A lone tyrosine, the only one in its chain, lies on a β-strand of the thiamine biosynthesis protein ThiS from Thermofilum sp. Together with neighboring strands and valine-rich loops, it forms the site addressed here by a helical minibinder of 76 residues. All structures and outcomes below come from computation, and no affinity has been measured.

The target sequence is: MTLIKVHVNVFGRERRTVEVKKGSRIIDVLEKLSLNPVEIVVAKNGEVVPEDDFVSDGDRLDLYSVVSGG

The starting binder sequence is: MSPEDRRLYREFARIAGNNLFAFRGNMRMARSPRARRRVRELYHRALLELGAQFGDELPPAARRLLPKILAIIANA

A model of the two together, with the target as the first chain:
């Protein structure tokens, strides 16, 4: 089993490194963070991508919340 | 997603994403509630116009993306 590391900037507030199996998708990374893809826009390495896109080792995800913060 | 739909999504998402990033930058520069409202209105309209330009050609993924970006703009 090959694990890859994905670097996630969670709504500009927290940087996390998430380990997932090679061949995983963005939705798998979000699940590990207990985040709902319906409420999020994801940029992978600066490019807005759909949540079913694949991730690779070292990818950087920036997450943008649909839900307003208080 | 078909190859054609993926190409259309990439085109739409690139433009929509650039608008989102510009919106966020302009919101950081807005110094009053009135200025912030005008930035929201400008980019909300721009995104609606973008969606209209693609019309019926919007693939399902783009149809899901557009409302998300509009909501980010409206709720900022």
């Amino acid at each position: 089993m090959t694990l890859i590391k994905v670097h996630v900037n969670v709504f500009g507030r927290e940087r996390r490194t998430v380990e997932v199996k090679k061949g995983s998708r963005i939705i798998d990374v979000l699940e590990k963070l207990s985040l709902n893809p319906v409420e999020i826009v994801v940029a992978k390495n600066g490019e807005v991508v759909p949540e079913d896109d694949f991730v690779s080792d070292g990818d950087r995800l920036d997450l943008y919340s649909v839900v307003s913060g208080g | 997603m078909s190859p054609e739909d993926r190409r259309l999504y990439r085109e739409f998402a690139r433009i929509a994403g650039n608008n989102l990033f510009a919106f966020r930058g302009n919101m950081r520069m807005a110094r009053s509630p009135r200025a912030r409202r005008r930035v929201r209105e400008l980019y909300h309209r721009a995104l609606l116009e973008l969606g209209a330009q693609f019309g019926d050609e919007l693939p399902p993924a783009a149809r899901r993306l557009l409302p998300k970006i509009l909501a980010i703009i409206a709720n900022a």

In the starting model, the binder meets the target through its first and third helices. From helix 1, Y9 rests on the target's V49 and P50, A13 on V48, and F21 and R24 on the tyrosine, Y64. From helix 3, L65 lies against the target's V41 and V48, and I72 against V41, Y64, S65 and V66. The binder's K68 hydrogen-bonds to the backbone of P37 and I40, its N75 bonds to the backbone of V66, and both R64 and K68 form salt bridges with the target's E51. Each trial makes one substitution in the binder and is compared with the parent, the best design up to that point.

After Y9F, in helix 1, predicted affinity for the target is greatly reduced. The tyrosine sits against the target's V49 and P50, but with phenylalanine the complex cannot be modeled with confidence, so there are no new contacts to compare. Only a hydroxyl has been removed, and the old contacts do not explain so large an effect. The starting design remains the parent.

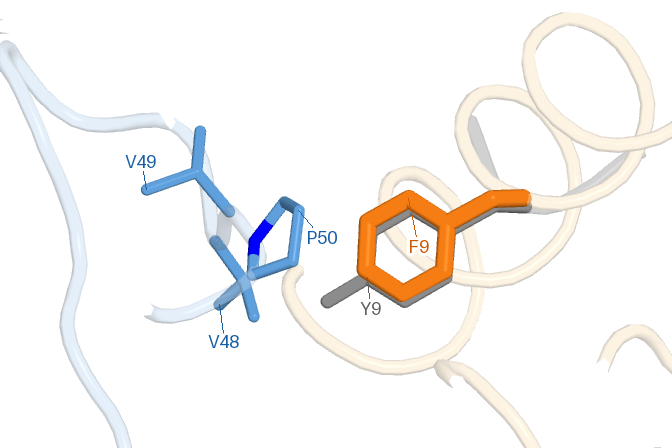
Y9F beside the target's V48, V49 and P50, with the old side chain in gray, the new one in orange and target residues in blue. Here and below, any dashes link polar atoms that lie close in one sampled model; the text follows the consensus of the predictions, so the two can differ.

The helix 3 substitution A71L yields a design that is probably indistinguishable from the parent in computed binding. Alanine only grazes the target's V66, whereas leucine reaches far enough to lie against it. Pairing aliphatic side chains is chemically reasonable, but the added contact brings no evident benefit, and the leucine is not kept.

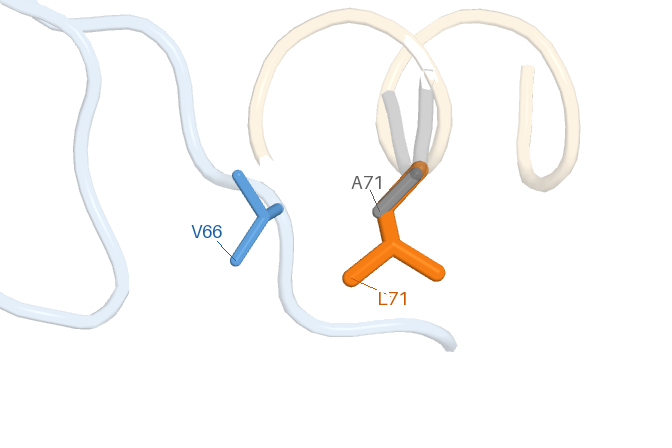
A71L and the target's V66.

The effect of N26D on predicted binding is neutral. Neither the asparagine nor the aspartate at this helix 1 position makes a lasting contact with the target, which probably explains why a new negative charge is tolerated. The parent is unchanged.

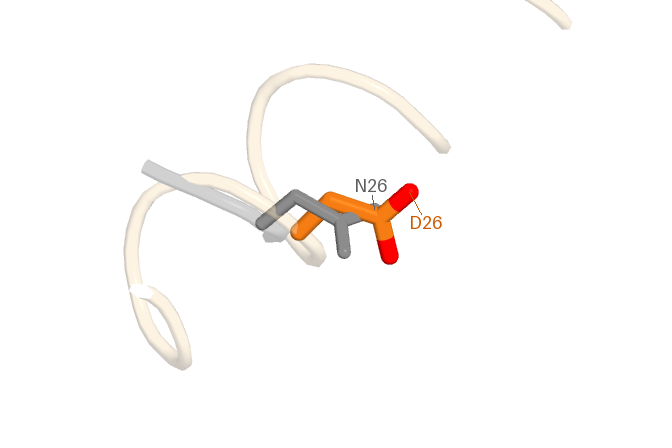
N26D, with no target residue close enough to be drawn.

Following N75A, the target is expected to be bound less well than by the parent. Near the end of helix 3, the asparagine hydrogen-bonds to the backbone of the target's V66 and touches S68. Alanine keeps the S68 contact but has no amide with which to make the bond. Elsewhere, the binder's F21 gains a contact with A43, and its R64 loses the salt bridge to E51. The missing backbone bond is the most direct explanation, although the salt bridge may contribute, and N75 is retained.

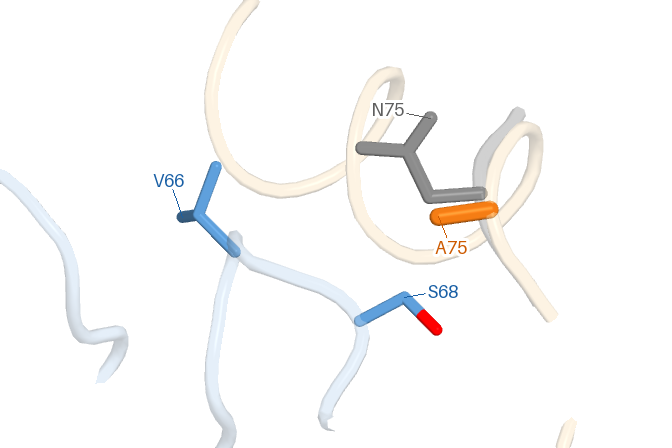
N75A with the target's V66 and S68.

For A71F, predicted affinity is compromised. Like leucine before it, phenylalanine turns a glancing contact with the target's V66 into a fuller one, so that contact cannot account for their different outcomes. The larger, rigid ring may be harder to accommodate beside this loop. Alanine stays.

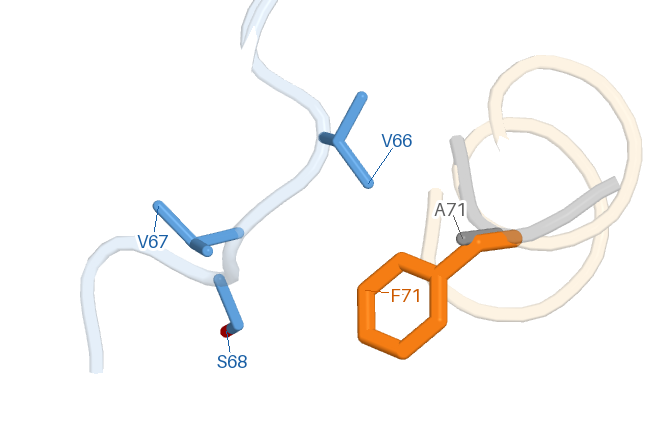
A71F next to the target's V66, V67 and S68.

When R24F is modeled, it appears to impair binding. Both the arginine and the phenylalanine at this helix 1 position lie against the target's Y64, and the contacts alone do not distinguish them. A flexible side chain ending in a guanidinium group, able both to stack on a ring and to donate hydrogen bonds, may suit the location better than a second aromatic ring. The substitution is discarded.

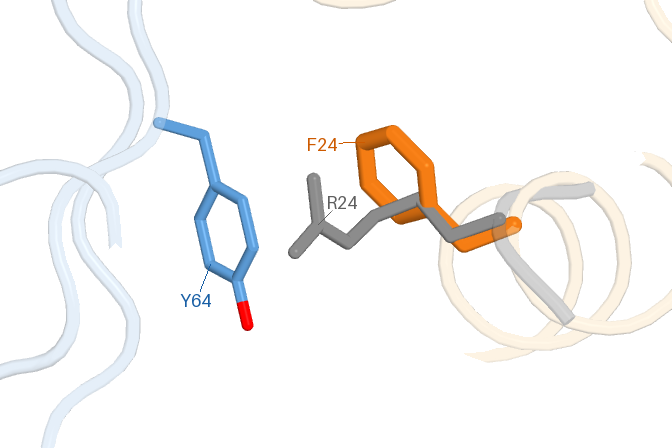
R24F and the target's Y64.

With A13G, in helix 1, predicted affinity is greatly improved. Alanine presents its methyl group to the target's V48, whereas glycine forms a backbone-to-backbone hydrogen bond with the same residue. Glycine usually costs a helix some stability, but here the absence of a side chain plausibly lets the two main chains approach closely enough to bond. The surrounding interface adjusts as well. The binder's Y9 gains a hydrogen bond to the V48 backbone, A16 settles against V48, and L20 reaches Y64. In exchange, F21 no longer packs against Y64, L65 leaves V41, and the salt bridge from R64 to E51 is lost. This pattern suggests that the whole helix is seated differently. The A13G design becomes the parent.

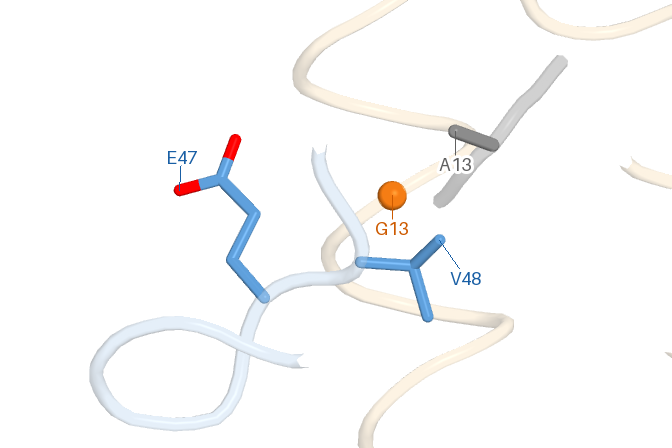
A13G alongside the target's E47 and V48.

R24Y is predicted to bind far more loosely than this new parent. In the parent's model, the arginine lies against the target's F11 and G12 as well as Y64, and it hydrogen-bonds to the backbone of L63. Tyrosine preserves only the Y64 contact. Nearby binder residues also lose hydrogen bonds, namely those from the F21 backbone to Y64 and from R28 to the backbone of G12. A hydroxyl on a rigid ring apparently cannot stand in for the reach and bonding geometry of arginine, which is retained.

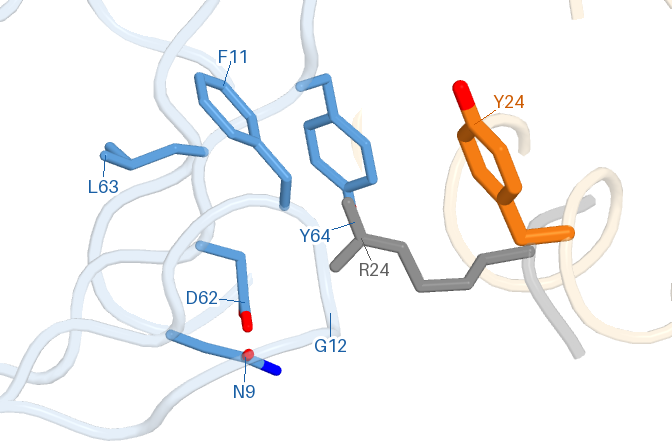
R24Y among the target's N9, F11, G12, D62, L63 and Y64.

The computed effect of R28L, one helical turn further along, is neutral. Arginine hydrogen-bonds to the backbone of the target's G12, while leucine makes no persistent contact. The bond therefore seems dispensable, perhaps because it lies at the rim of the interface, where water competes for the same groups. With nothing gained, the parent stands.

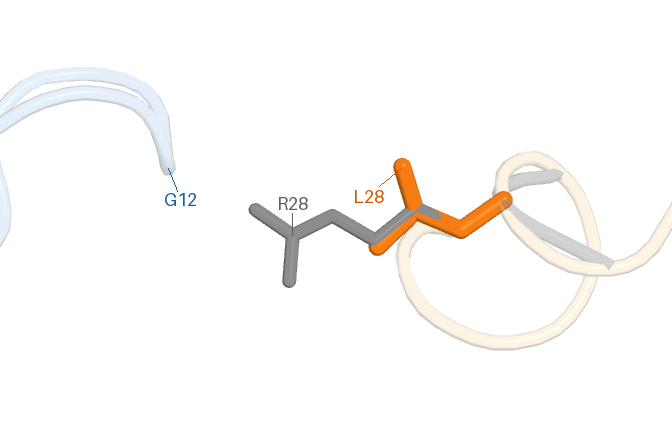
R28L near the target's G12.

Following R24M, the target is predicted to be held less tightly than by the parent. Methionine is long and flexible like arginine and still lies against the target's Y64, but it gives up F11, G12 and the bond to the L63 backbone. The hydrogen bonds from the binder's F21 and R28 disappear too. Flexibility without a hydrogen-bond donor at the tip seems insufficient, and methionine is not adopted.

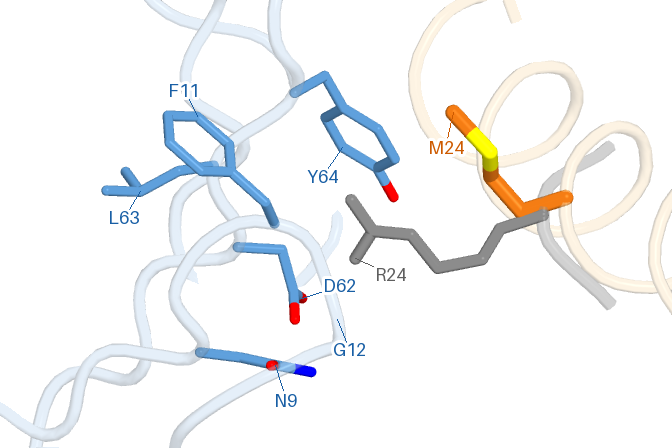
R24M among the target's N9, F11, G12, D62, L63 and Y64.

Under R14K, in helix 1, expected affinity is essentially unaltered. The arginine only brushes the target's G46 and E47, and lysine makes firmer contact with E47. Both offer a positive charge near this glutamate, so the similar outcome is chemically unsurprising. R14 remains in place.

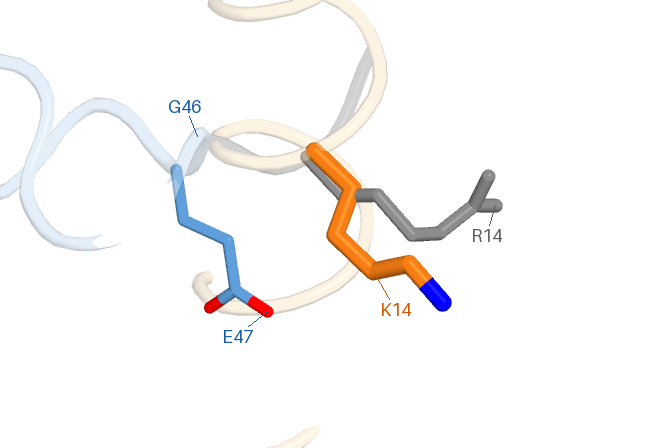
R14K with the target's G46 and E47.

Modeling F21M appears to leave binding unaffected. In the parent, this helix 1 residue hydrogen-bonds to the target's Y64 through its backbone, whereas the methionine is left with only a faint contact there. Neither the phenyl ring nor that bond seems essential, which cautions against attributing other outcomes to the loss of this bond alone. The substitution is not carried forward.

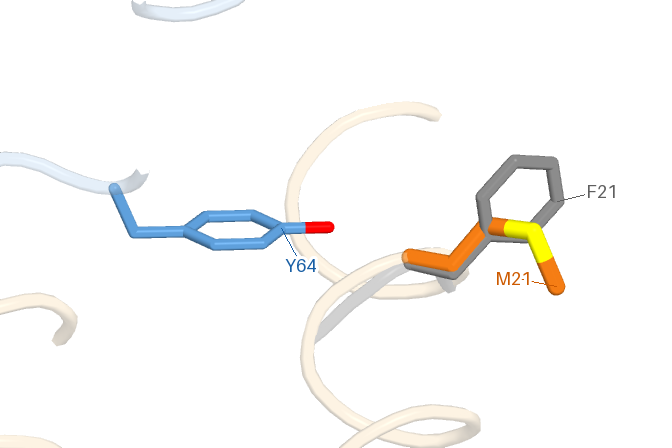
F21M and the target's Y64.

After R10S, predicted affinity is about the same. Arginine, early in helix 1, scarcely meets the target's E47, while the short serine hydrogen-bonds to it. An exposed bond of this kind may be worth little, or its benefit may be offset by removing a positive charge near the glutamate. The parent is kept.

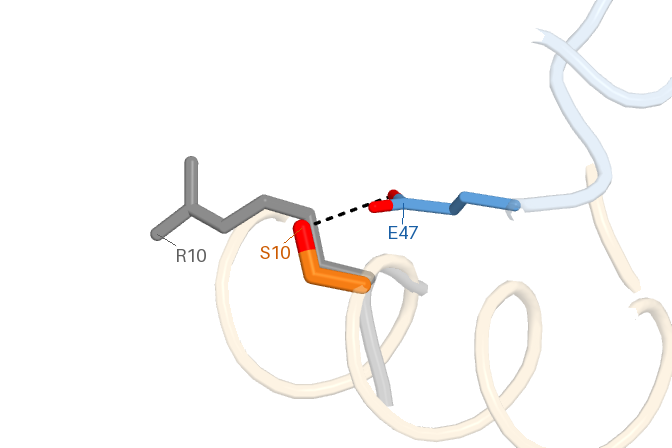
R10S and the target's E47.

Y9F, now made in the parent carrying G13, is predicted to bind more tightly than that parent. The tyrosine hydrogen-bonds to the backbone of the target's V48 and rests on V49 and P50. Phenylalanine forfeits the bond but lies against V48 as well as V49 and P50, and the binder's R14 gains contact with E47. A wholly nonpolar ring may fit this valine and proline surface better once the neighboring glycine supplies a backbone bond to V48. The same substitution was strongly unfavorable in the starting design, and the two backgrounds differ only at position 13, so its computed value depends on that residue. The A13G/Y9F design becomes the parent.

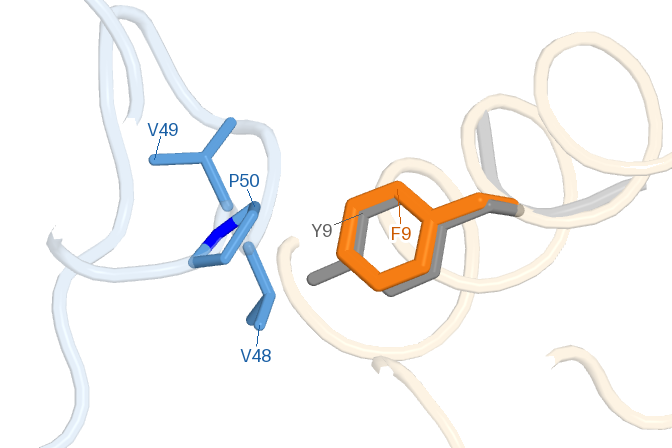
Y9F in the G13 background, beside the target's V48, V49 and P50.

The modeled effect of R24L on binding is strongly detrimental. Leucine stays against the target's Y64 but loses the arginine's contacts with F11 and G12 and its bond to the L63 backbone. The disturbance extends along helix 1, where R14 leaves the target's E47, A16 leaves V48, and F21 trades its backbone bond to Y64 for a packing contact. Phenylalanine, tyrosine, methionine and leucine all touch Y64 and all fare worse than arginine, which points to the guanidinium group and its reach as the important features. R24 is retained.

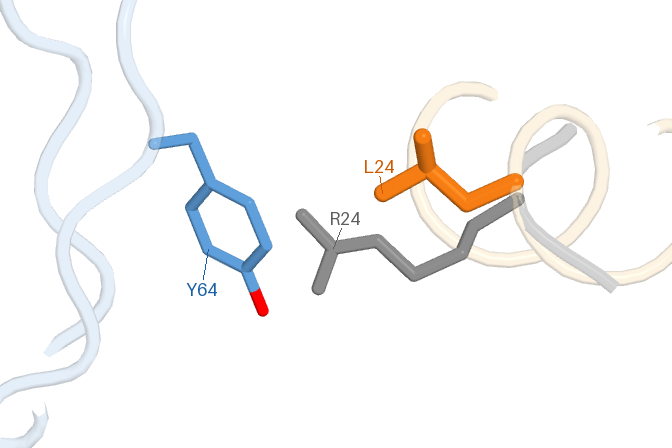
R24L and the target's Y64, with the old binder superimposed on the new pose.

Following A16L, the target is expected to be bound far less well than by the parent. Both side chains contact the target's V48, while elsewhere the binder's L65 gains a contact with V48 and F21 loses its backbone bond to Y64. These changes explain little by themselves. Position 16 is one turn from G13, however, and a bulky residue there may hinder the close approach of helix 1. Alanine is kept.

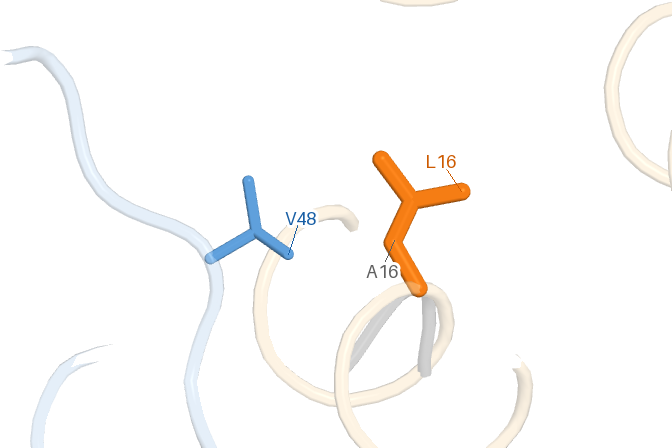
A16L against the target's V48.

With L20V, computed affinity is compromised. Valine still touches the target's Y64, as leucine does, but the binder's F21 loses its backbone bond to Y64, and R24 slips away from F11 and G12. The shorter, β-branched residue is less suited to a helix and may support this stretch of helix 1 poorly, displacing the arginine one turn away. L20 stays.

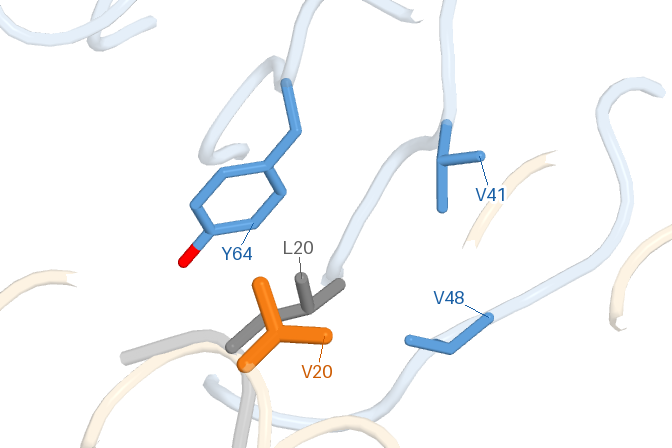
L20V with the target's V41, V48 and Y64.

In the model, R28I appears to leave binding much as it is. The arginine's hydrogen bond to the backbone of the target's G12 is lost, and isoleucine forms no stable contact in its place. The result agrees with R28L and supports the view that this bond is peripheral. The parent is unchanged.

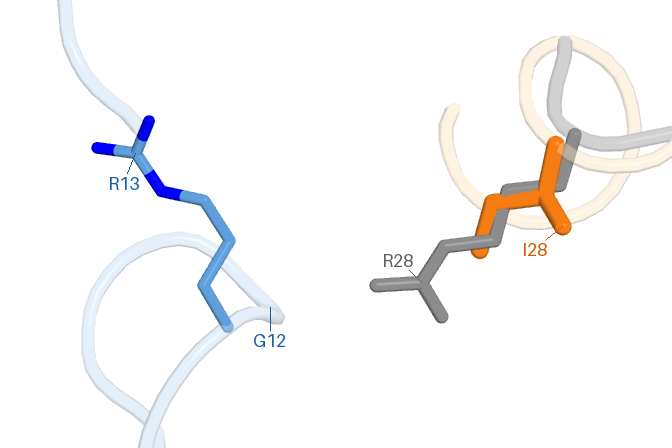
R28I near the target's G12 and R13.

The best design overall is A13G/Y9F, which has a confidently modeled interface and is predicted to bind far better than the starting design.

Its sequence is: MSPEDRRLFREFGRIAGNNLFAFRGNMRMARSPRARRRVRELYHRALLELGAQFGDELPPAARRLLPKILAIIANA

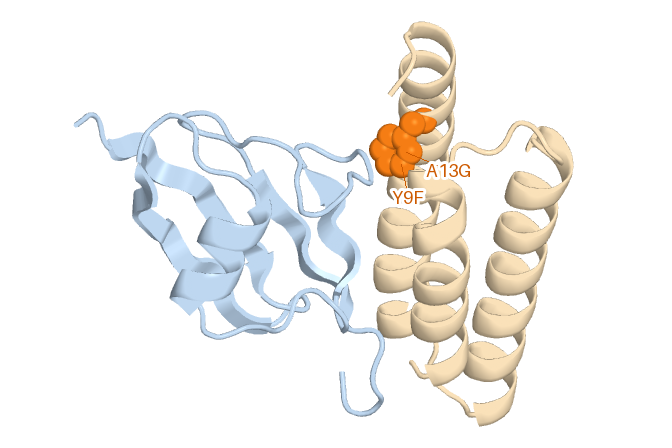
The final complex, with the target in pale blue, the binder in pale orange and the side chains that differ from the start as orange spheres.

For this target, the predictions favor a first helix that lies very close to the loop around V48. That calls for glycine at binder position 13, bonding backbone to backbone with V48, and a small residue such as alanine at 16. Phenylalanine is preferred at 9, over the target's V48, V49 and P50, but only with the glycine in place. Around the target's Y64, the models favor leucine at 20 and arginine at 24, the latter also reaching F11, G12 and the L63 backbone. On helix 3, they favor asparagine at 75 for its bond to the V66 backbone. The binder's K68 bonds to the backbone of P37, V38 and I40, while I69 and I72 cover V41, with I72 extending to Y64, S65 and V66, although these positions are untested by substitution. Positions 10, 14, 21, 26 and 28 tolerate the replacements tried, without predicted gain. The changes to avoid are added bulk at 16, valine at 20, an aromatic or aliphatic replacement for R24, phenylalanine at 71, and loss of the amide at 75.